Substitutions in a minibinder against protein-L-isoaspartate O-methyltransferase

The starting design is a 64-residue minibinder that lays its third strand alongside the N-terminal strand of the target, protein-L-isoaspartate O-methyltransferase. The structures and binding effects described here may be plausible, but all are computed and none is measured.

Target: MIIFVMIDPKVLDVMKKVKREDFLPDEYKKYAKADEPIPIGYGQTNSQPTTVAIMTTALDVKPHHKVLEVGTGSGWQAAILSKLARKVITIERIPELYRRAKNKLKNYKNVKVVLGNGYYGYKEEAPYDRIIVTAAARTIPKPLVEQLKDDGKMVIPVGTGVQRLLVVNKKGVIKDLGLFRFVPLHES

Starting binder: MYKIKDVTYQKIDEENGPIYIFIFRLSDGGELVVKLTDLDDDDDFEDIKEFVVKEAEKYLEEQQ

In silico complex, binder last:
């Protein structure tokens, strides 16, 4: 199976400016140049750079967009989105990761870091032009689809074990980007 | 219009076979990522590289 993904040069430019190492634990900063997921604690990872580039390109963010990220993690993806979008809401369920990311993101004026269960989105700021989910869902979460604008898109990995990375709008799946591995999205 | 400037690759060995990821840096500052799975284990890697380069060039011509 062969899959082709064109990466937006604007995304690559932002990823060069938002240094991955600034969002890693000190002991892992030396691995920042590796195209691999890097542990950040609590069974979570700072995502593989190629995966970040693919997802961010597929999300197709415009400067006037409001974006929801489900799974803040280290905060690196939120920081990248902040350079592409008007506003980023990022939600994290794990309190210690939330606190770390909030601190890392304190100087990103268009980013709001929220502690909560991202499976249900964040209704207070809905609707969203774009939603990105950085953890594997068993099925497409209906609450997230409901919080999309009518012309909105969501990028989300779906499946157990090995996931299919999907682009979804309110009408359904519009693109399949192939097989990836992600940490699980918790529904509870 | 897209001209390939550089090619890098990685091979990830999985229990279900190798995964190849090729990254082509393009003239407009973008990248083309090519991901291969479900290849024969006995394929020569140099033949795989040649095949992927040809397929990437065809794909890029189609994107005009």
């Amino acid at each position: 199976m062969i899959i082709f993904v064109m990466i937006d040069p604007k995304v690559l430019d932002v990823m060069k400016k938002v240094k991955r190492e600034d969002f890693l634990p000190d002991e892992y900063k030396k691995y920042a140049k590796a195209d691999e997921p890097i542990p950040i604690g609590y069974g979570q990872t700072n995502s593989q750079p190629t995966t970040v580039a693919i997802m961010t390109t597929a999300l197709d963010v415009k400067p006037h967009h409001k974006v929801l990220e489900v799974g803040t993690g280290s905060g690196w993806q939120a920081a990248i989105l902040s350079k592409l979008a008007r506003k980023v809401i990022t939600i994290e369920r794990i309190p210690e990761l939330y606190r770390r990311a909030k601190n890392k993101l304190k100087n990103y004026k268009n980013v709001k870091v929220v502690l909560g269960n991202g499976y249900y989105g964040y209704k207070e700021e809905a609707p969203y032009d774009r939603i990105i989910v950085t953890a594997a869902a068993r099925t497409i979460p209906k609450p997230l689809v409901e919080q999309l604008k009518d012309d909105g898109k969501m990028v989300i990995p779906v499946g157990t074990g090995v996931q299919r990375l999907l682009v979804v709008n309110k009408k359904g799946v519009i693109k399949d980007l192939g097989l990836f591995r992600f940490v699980p999205l918790h529904e509870s | 219009m897209y001209k390939i400037k550089d090619v890098t690759y990685q091979k990830i060995d999985e229990e279900n076979g190798p995964i190849y990821i090729f990254i082509f840096r393009l003239s407009d500052g973008g990248e083309l990522v090519v991901k291969l799975t479900d290849l024969d284990d006995d394929d020569d890697f140099e033949d795989i590289k040649e095949f992927v380069v040809k397929e990437a060039e065809k794909y890029l011509e189609e994107q005009q």

Binder residues E31, V33, K35 and T37 make backbone hydrogen bonds to target I7, V5, I3 and M1, respectively. Between them, L32, V34 and L36 face the target's I2, F4 and M6, joined by E55, Y59 and L60 from the binder's helix. Each mutant is compared with the baseline, meaning the best design so far.

There is reason to expect that E55→N/Y59→Q makes binding much weaker. Both new side chains still reach target F4, but position 55 loses target I2. Swapping a long side chain and an aromatic ring for amides probably covers this greasy patch poorly, though the two effects can't be separated here.

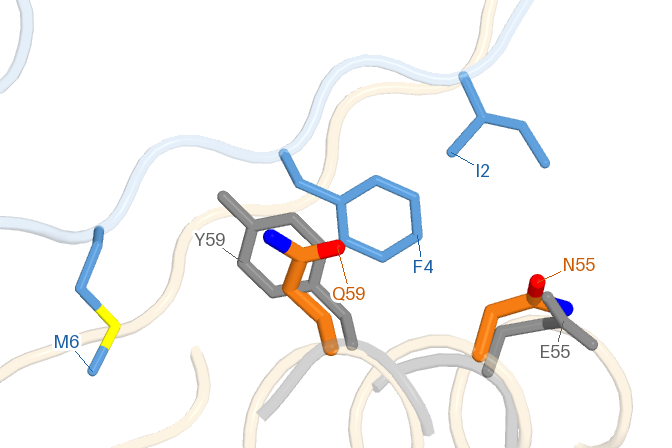
E55→N/Y59→Q near target I2, F4 and M6, with old side chains gray, new ones orange and target residues blue. The close-ups each come from a single predicted structure, whose polar contacts are dashed; the text counts only contacts that most of the models share.

Against the baseline, L32→Y ranks far lower for predicted binding. The leucine rests against target F4 and M6, whereas the mutant can't be placed reliably. My guess is that tyrosine is too bulky for that space.

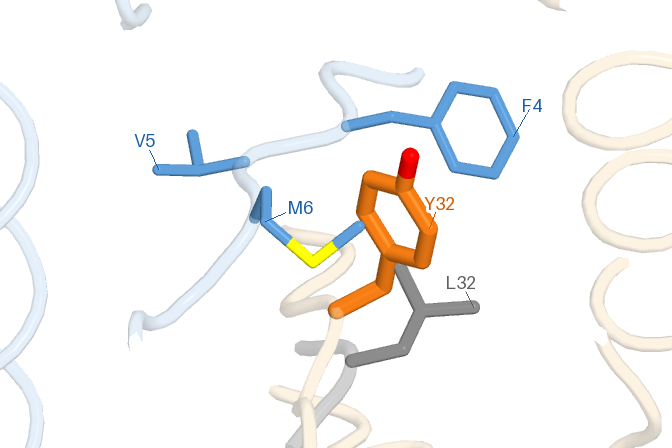
L32→Y with target F4, V5 and M6.

Introducing Q10→M/E55→D lowers the predicted affinity. Binder position 10 trades its hydrogen bond to target D35 for simple contact, and the shorter aspartate at 55 keeps target F4 but loses I2. Either loss could be responsible.

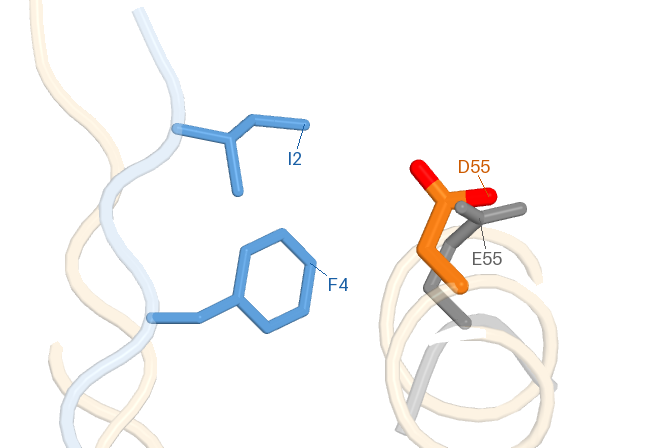
E55→D with target I2 and F4.

For L32→K/L36→Y, the modelled strength of binding shrinks sharply. The original leucines cover target F4 and M6 (from 32) and I2 (from 36), and no dependable complex emerges without them. A charge among nonpolar residues is a likely problem, but the added ring may also contribute.

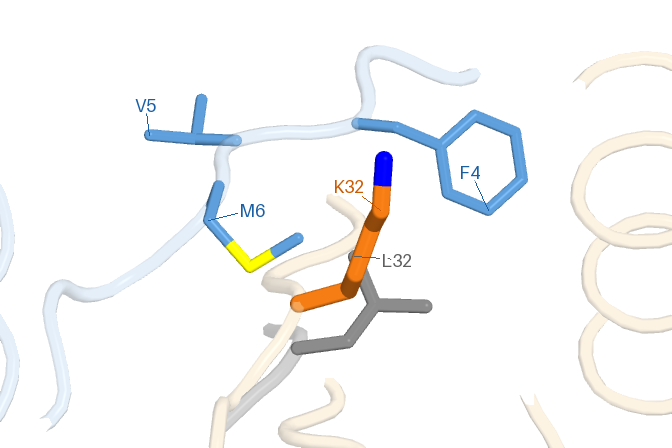
L32→K with target F4, V5 and M6.

With D28→E, the complex is predicted to form about as readily. This loop aspartate only grazes target P9 and the glutamate makes no lasting contact, so little seems to be at stake. Binder I19 picks up target L179, but the baseline stays.

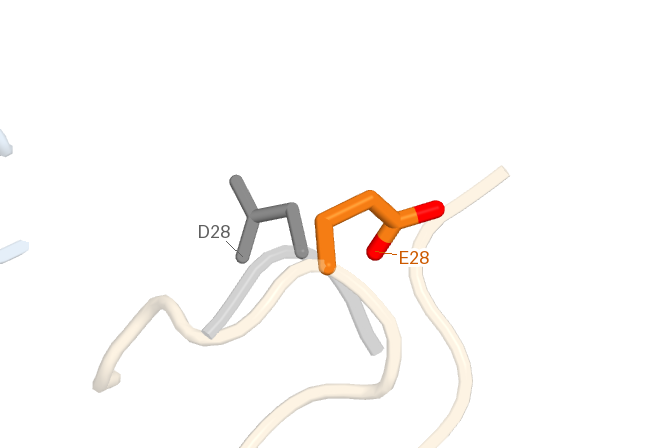
D28→E, with the old binder laid onto the new pose and no target residue close enough to draw.

We can expect V34→L/L36→N to weaken binding. Leucine at 34 retains target I2 and F4, but asparagine at 36 lets go of I2, and binder T37 loses its backbone bond to target M1. The end of the strand pairing appears to loosen, and new contacts from binder F51 to target I2 and binder A56 to target F4 don't make up for it.

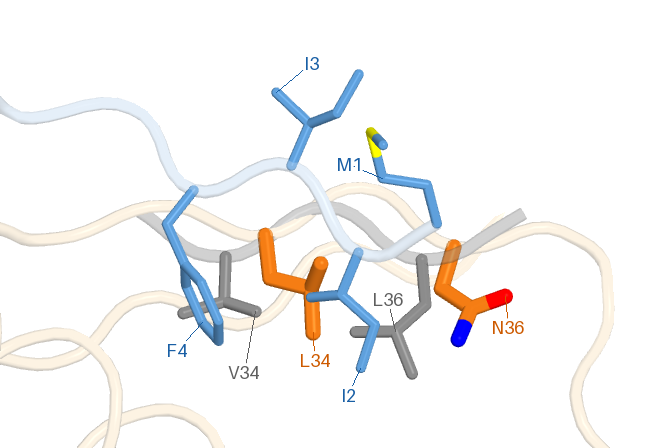
V34→L/L36→N with target M1, I2, I3 and F4.

L32→V ranks below the baseline for computed binding. Valine holds target M6 but no longer reaches F4. Binder L26 also loses target M6, and binder Q10 its hydrogen bond to target D35. Being hydrophobic is apparently not enough here without leucine's reach.

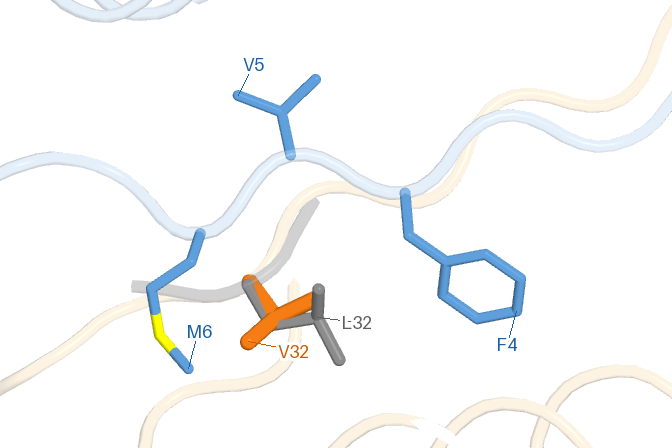
L32→V with target F4, V5 and M6.

Putting Y59→D into the binder greatly lowers its predicted affinity. Aspartate still touches target F4, so the contact alone doesn't explain the drop. Presumably a small charged group is a poor replacement for an aromatic surface next to a phenyl ring.

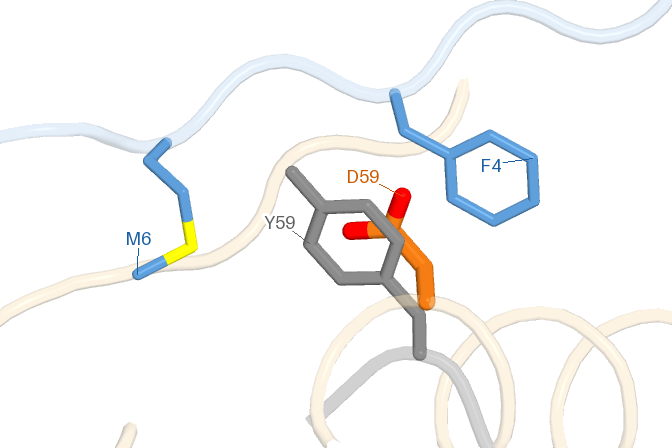
Y59→D with target F4 and M6.

For G30→Q, the predicted strength of binding stays about the same. The glycine just brushes target I7, P9 and L12, while glutamine settles against M6 and P9. Binder Y2 loses target M6, which may cancel the gain, and the substitution isn't kept.

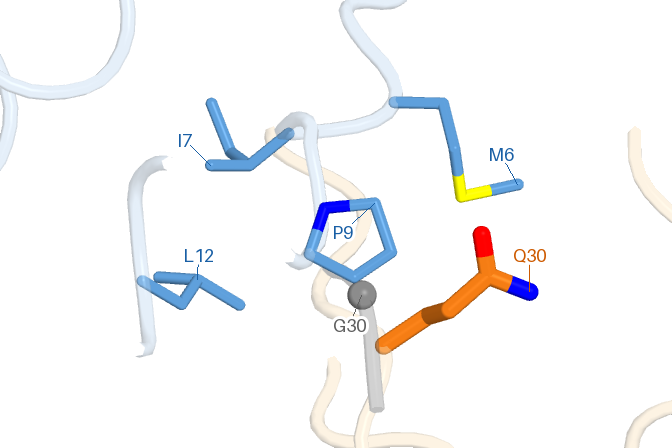
G30→Q with target M6, I7, P9 and L12.

After Y59→F, the complex is expected to form more readily. The ring keeps target F4 and now meets M6 too. Removing the hydroxyl probably lets it sit more comfortably between these nonpolar side chains, consistent with the poor showing of aspartate. This becomes the baseline.

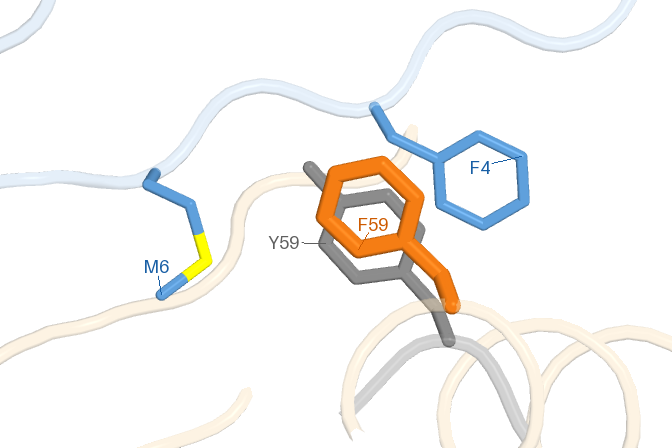
Y59→F with target F4 and M6.

The prediction for L32→S/F51→Y is much weaker binding. No trustworthy placement is found for the mutant. Binder F51 only skims target I2, whereas L32 covers target F4 and M6, so I suspect the small, polar serine, although it isn't tested alone.

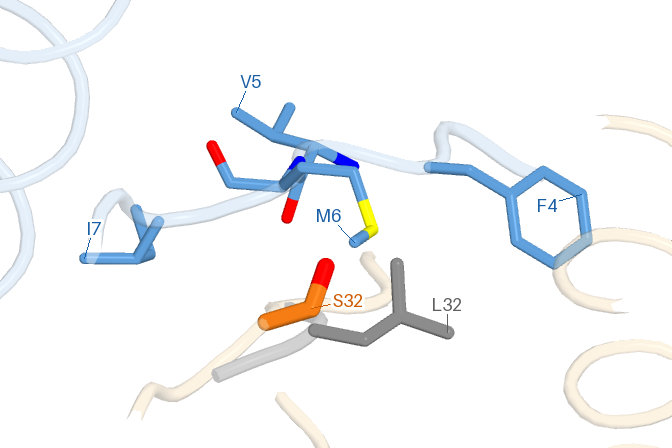
L32→S with target F4, V5, M6 and I7, the mutant laid onto the earlier design's pose.

Set beside the baseline, V33→L ranks about equally for predicted binding. The backbone bond to target V5 survives, while the side chain moves from target I7 and T50 to I54. It looks like an even trade, and valine stays.

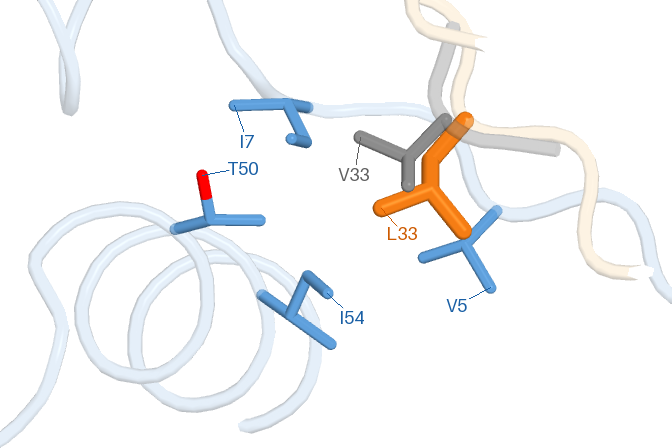
V33→L with target V5, I7, T50 and I54.

Introducing D38→G reduces the computed affinity. The aspartate has only a marginal contact with target M1 and glycine has no consistent one, while binder I23 and V33 gain target T50 and I54, respectively. The contacts don't explain this result, though a floppier loop is one possibility.

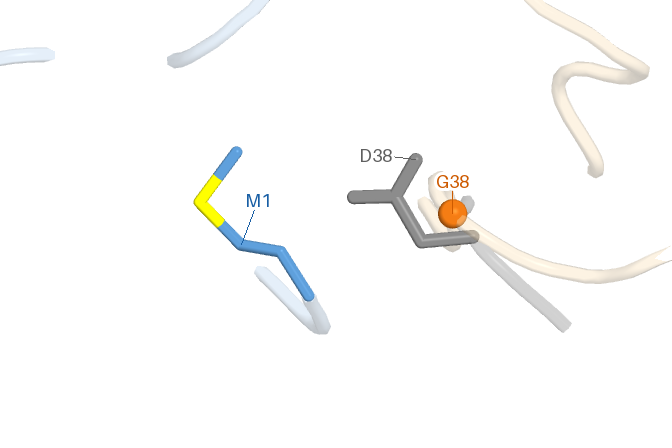
D38→G with target M1.

For E31→L/D42→S, the predicted strength of binding grows. Position 31 keeps its backbone bond to target I7 and its contacts with I7 and L12, where leucine should suit better than a charged group. Position 42 has no stable contact before or after, but the pair is only tested together, so the credit is uncertain. Binder D28 now rests against target P9, and binder V33 loses target T50. Both substitutions join the baseline.

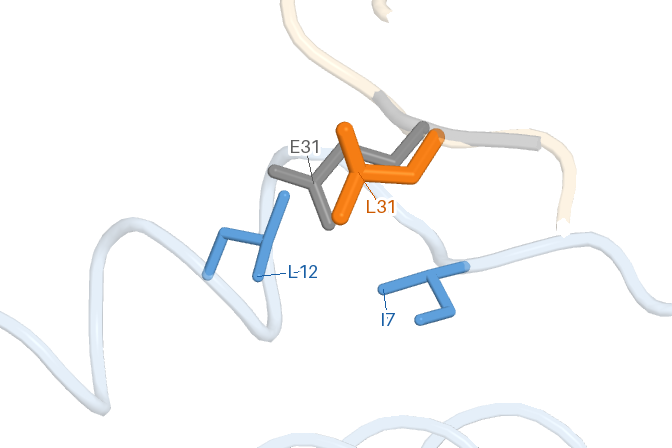
E31→L with target I7 and L12.

With D28→K, the modelled complex forms less readily. Lysine gives up the new contact with target P9, and binder L60 loses target M6. Unlike the earlier glutamate, it reverses the charge and removes an established contact, and either difference might matter.

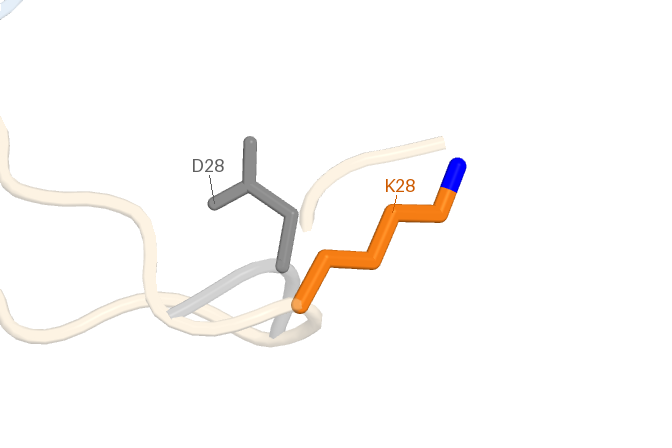
D28→K, with the old binder laid onto the new pose and no target residue close enough to draw.

There is reason to expect far weaker binding from V34→E. Valine sits against target I2 and F4, and with glutamate the binder has no convincing position. Burying a charge in the middle of the paired strand is the likely cost.

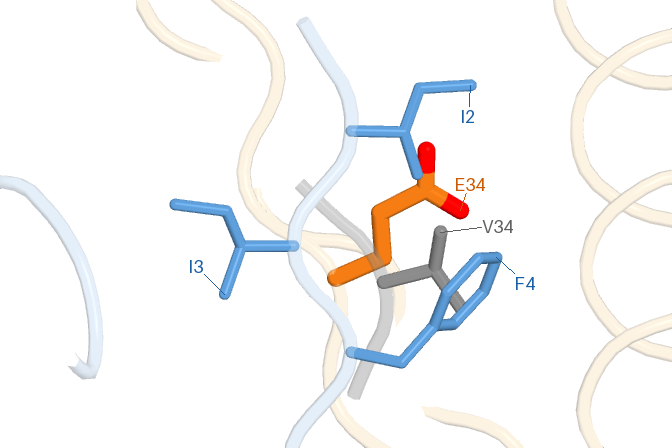
V34→E with target I2, I3 and F4.

Compared with the baseline, K35→Q ranks higher for predicted binding. Glutamine preserves the hydrogen bonds to the backbones of target I3 and L179, and also nestles against G178 and L179. Binder I19 gains target L179, and binder V33 gains target I54. A neutral amide may tuck in more easily than a charged amine while still donating a hydrogen bond. This one is kept.

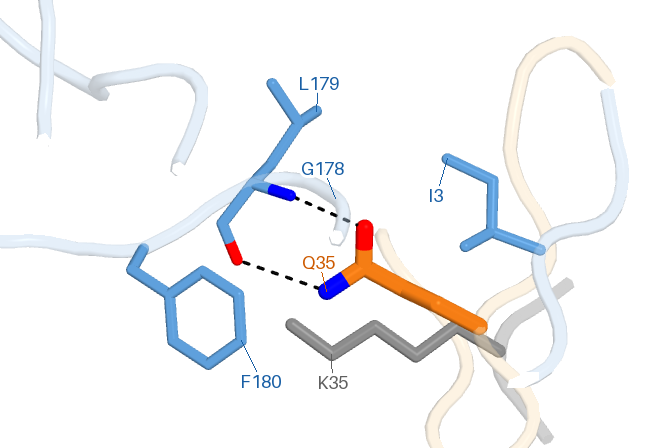
K35→Q with target I3, G178, L179 and F180.

The best design overall carries E31→L/K35→Q/D42→S/Y59→F. It is predicted to bind far better than the start, and its interface is modelled with confidence.

Final binder: MYKIKDVTYQKIDEENGPIYIFIFRLSDGGLLVVQLTDLDDSDDFEDIKEFVVKEAEKFLEEQQ

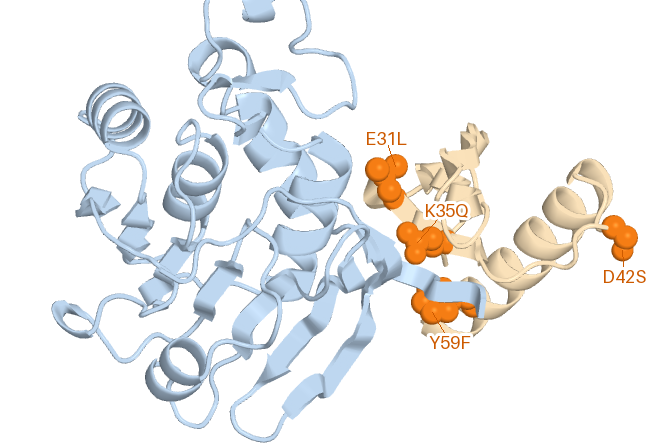
The whole final complex, with the target pale blue, the binder pale orange and side chains that differ from the start as orange spheres.

For this target, the predictions favor a strand that pairs through binder positions 31, 33, 35 and 37, with nonpolar cover for target I2, F4 and M6. That means leucine at 32, which beats every replacement tried, valine at 34, leucine at 36 and phenylalanine at 59, probably helped by glutamate's reach at 55. On the strand's other face, they favor a neutral hydrogen-bond donor at 35, valine or leucine at 33, and leucine at 31, with the caveat that it arrives together with serine at 42. They argue against charged or small polar groups over the hydrophobic patch, a larger or smaller side chain at 32, lysine at 28 and glycine at 38.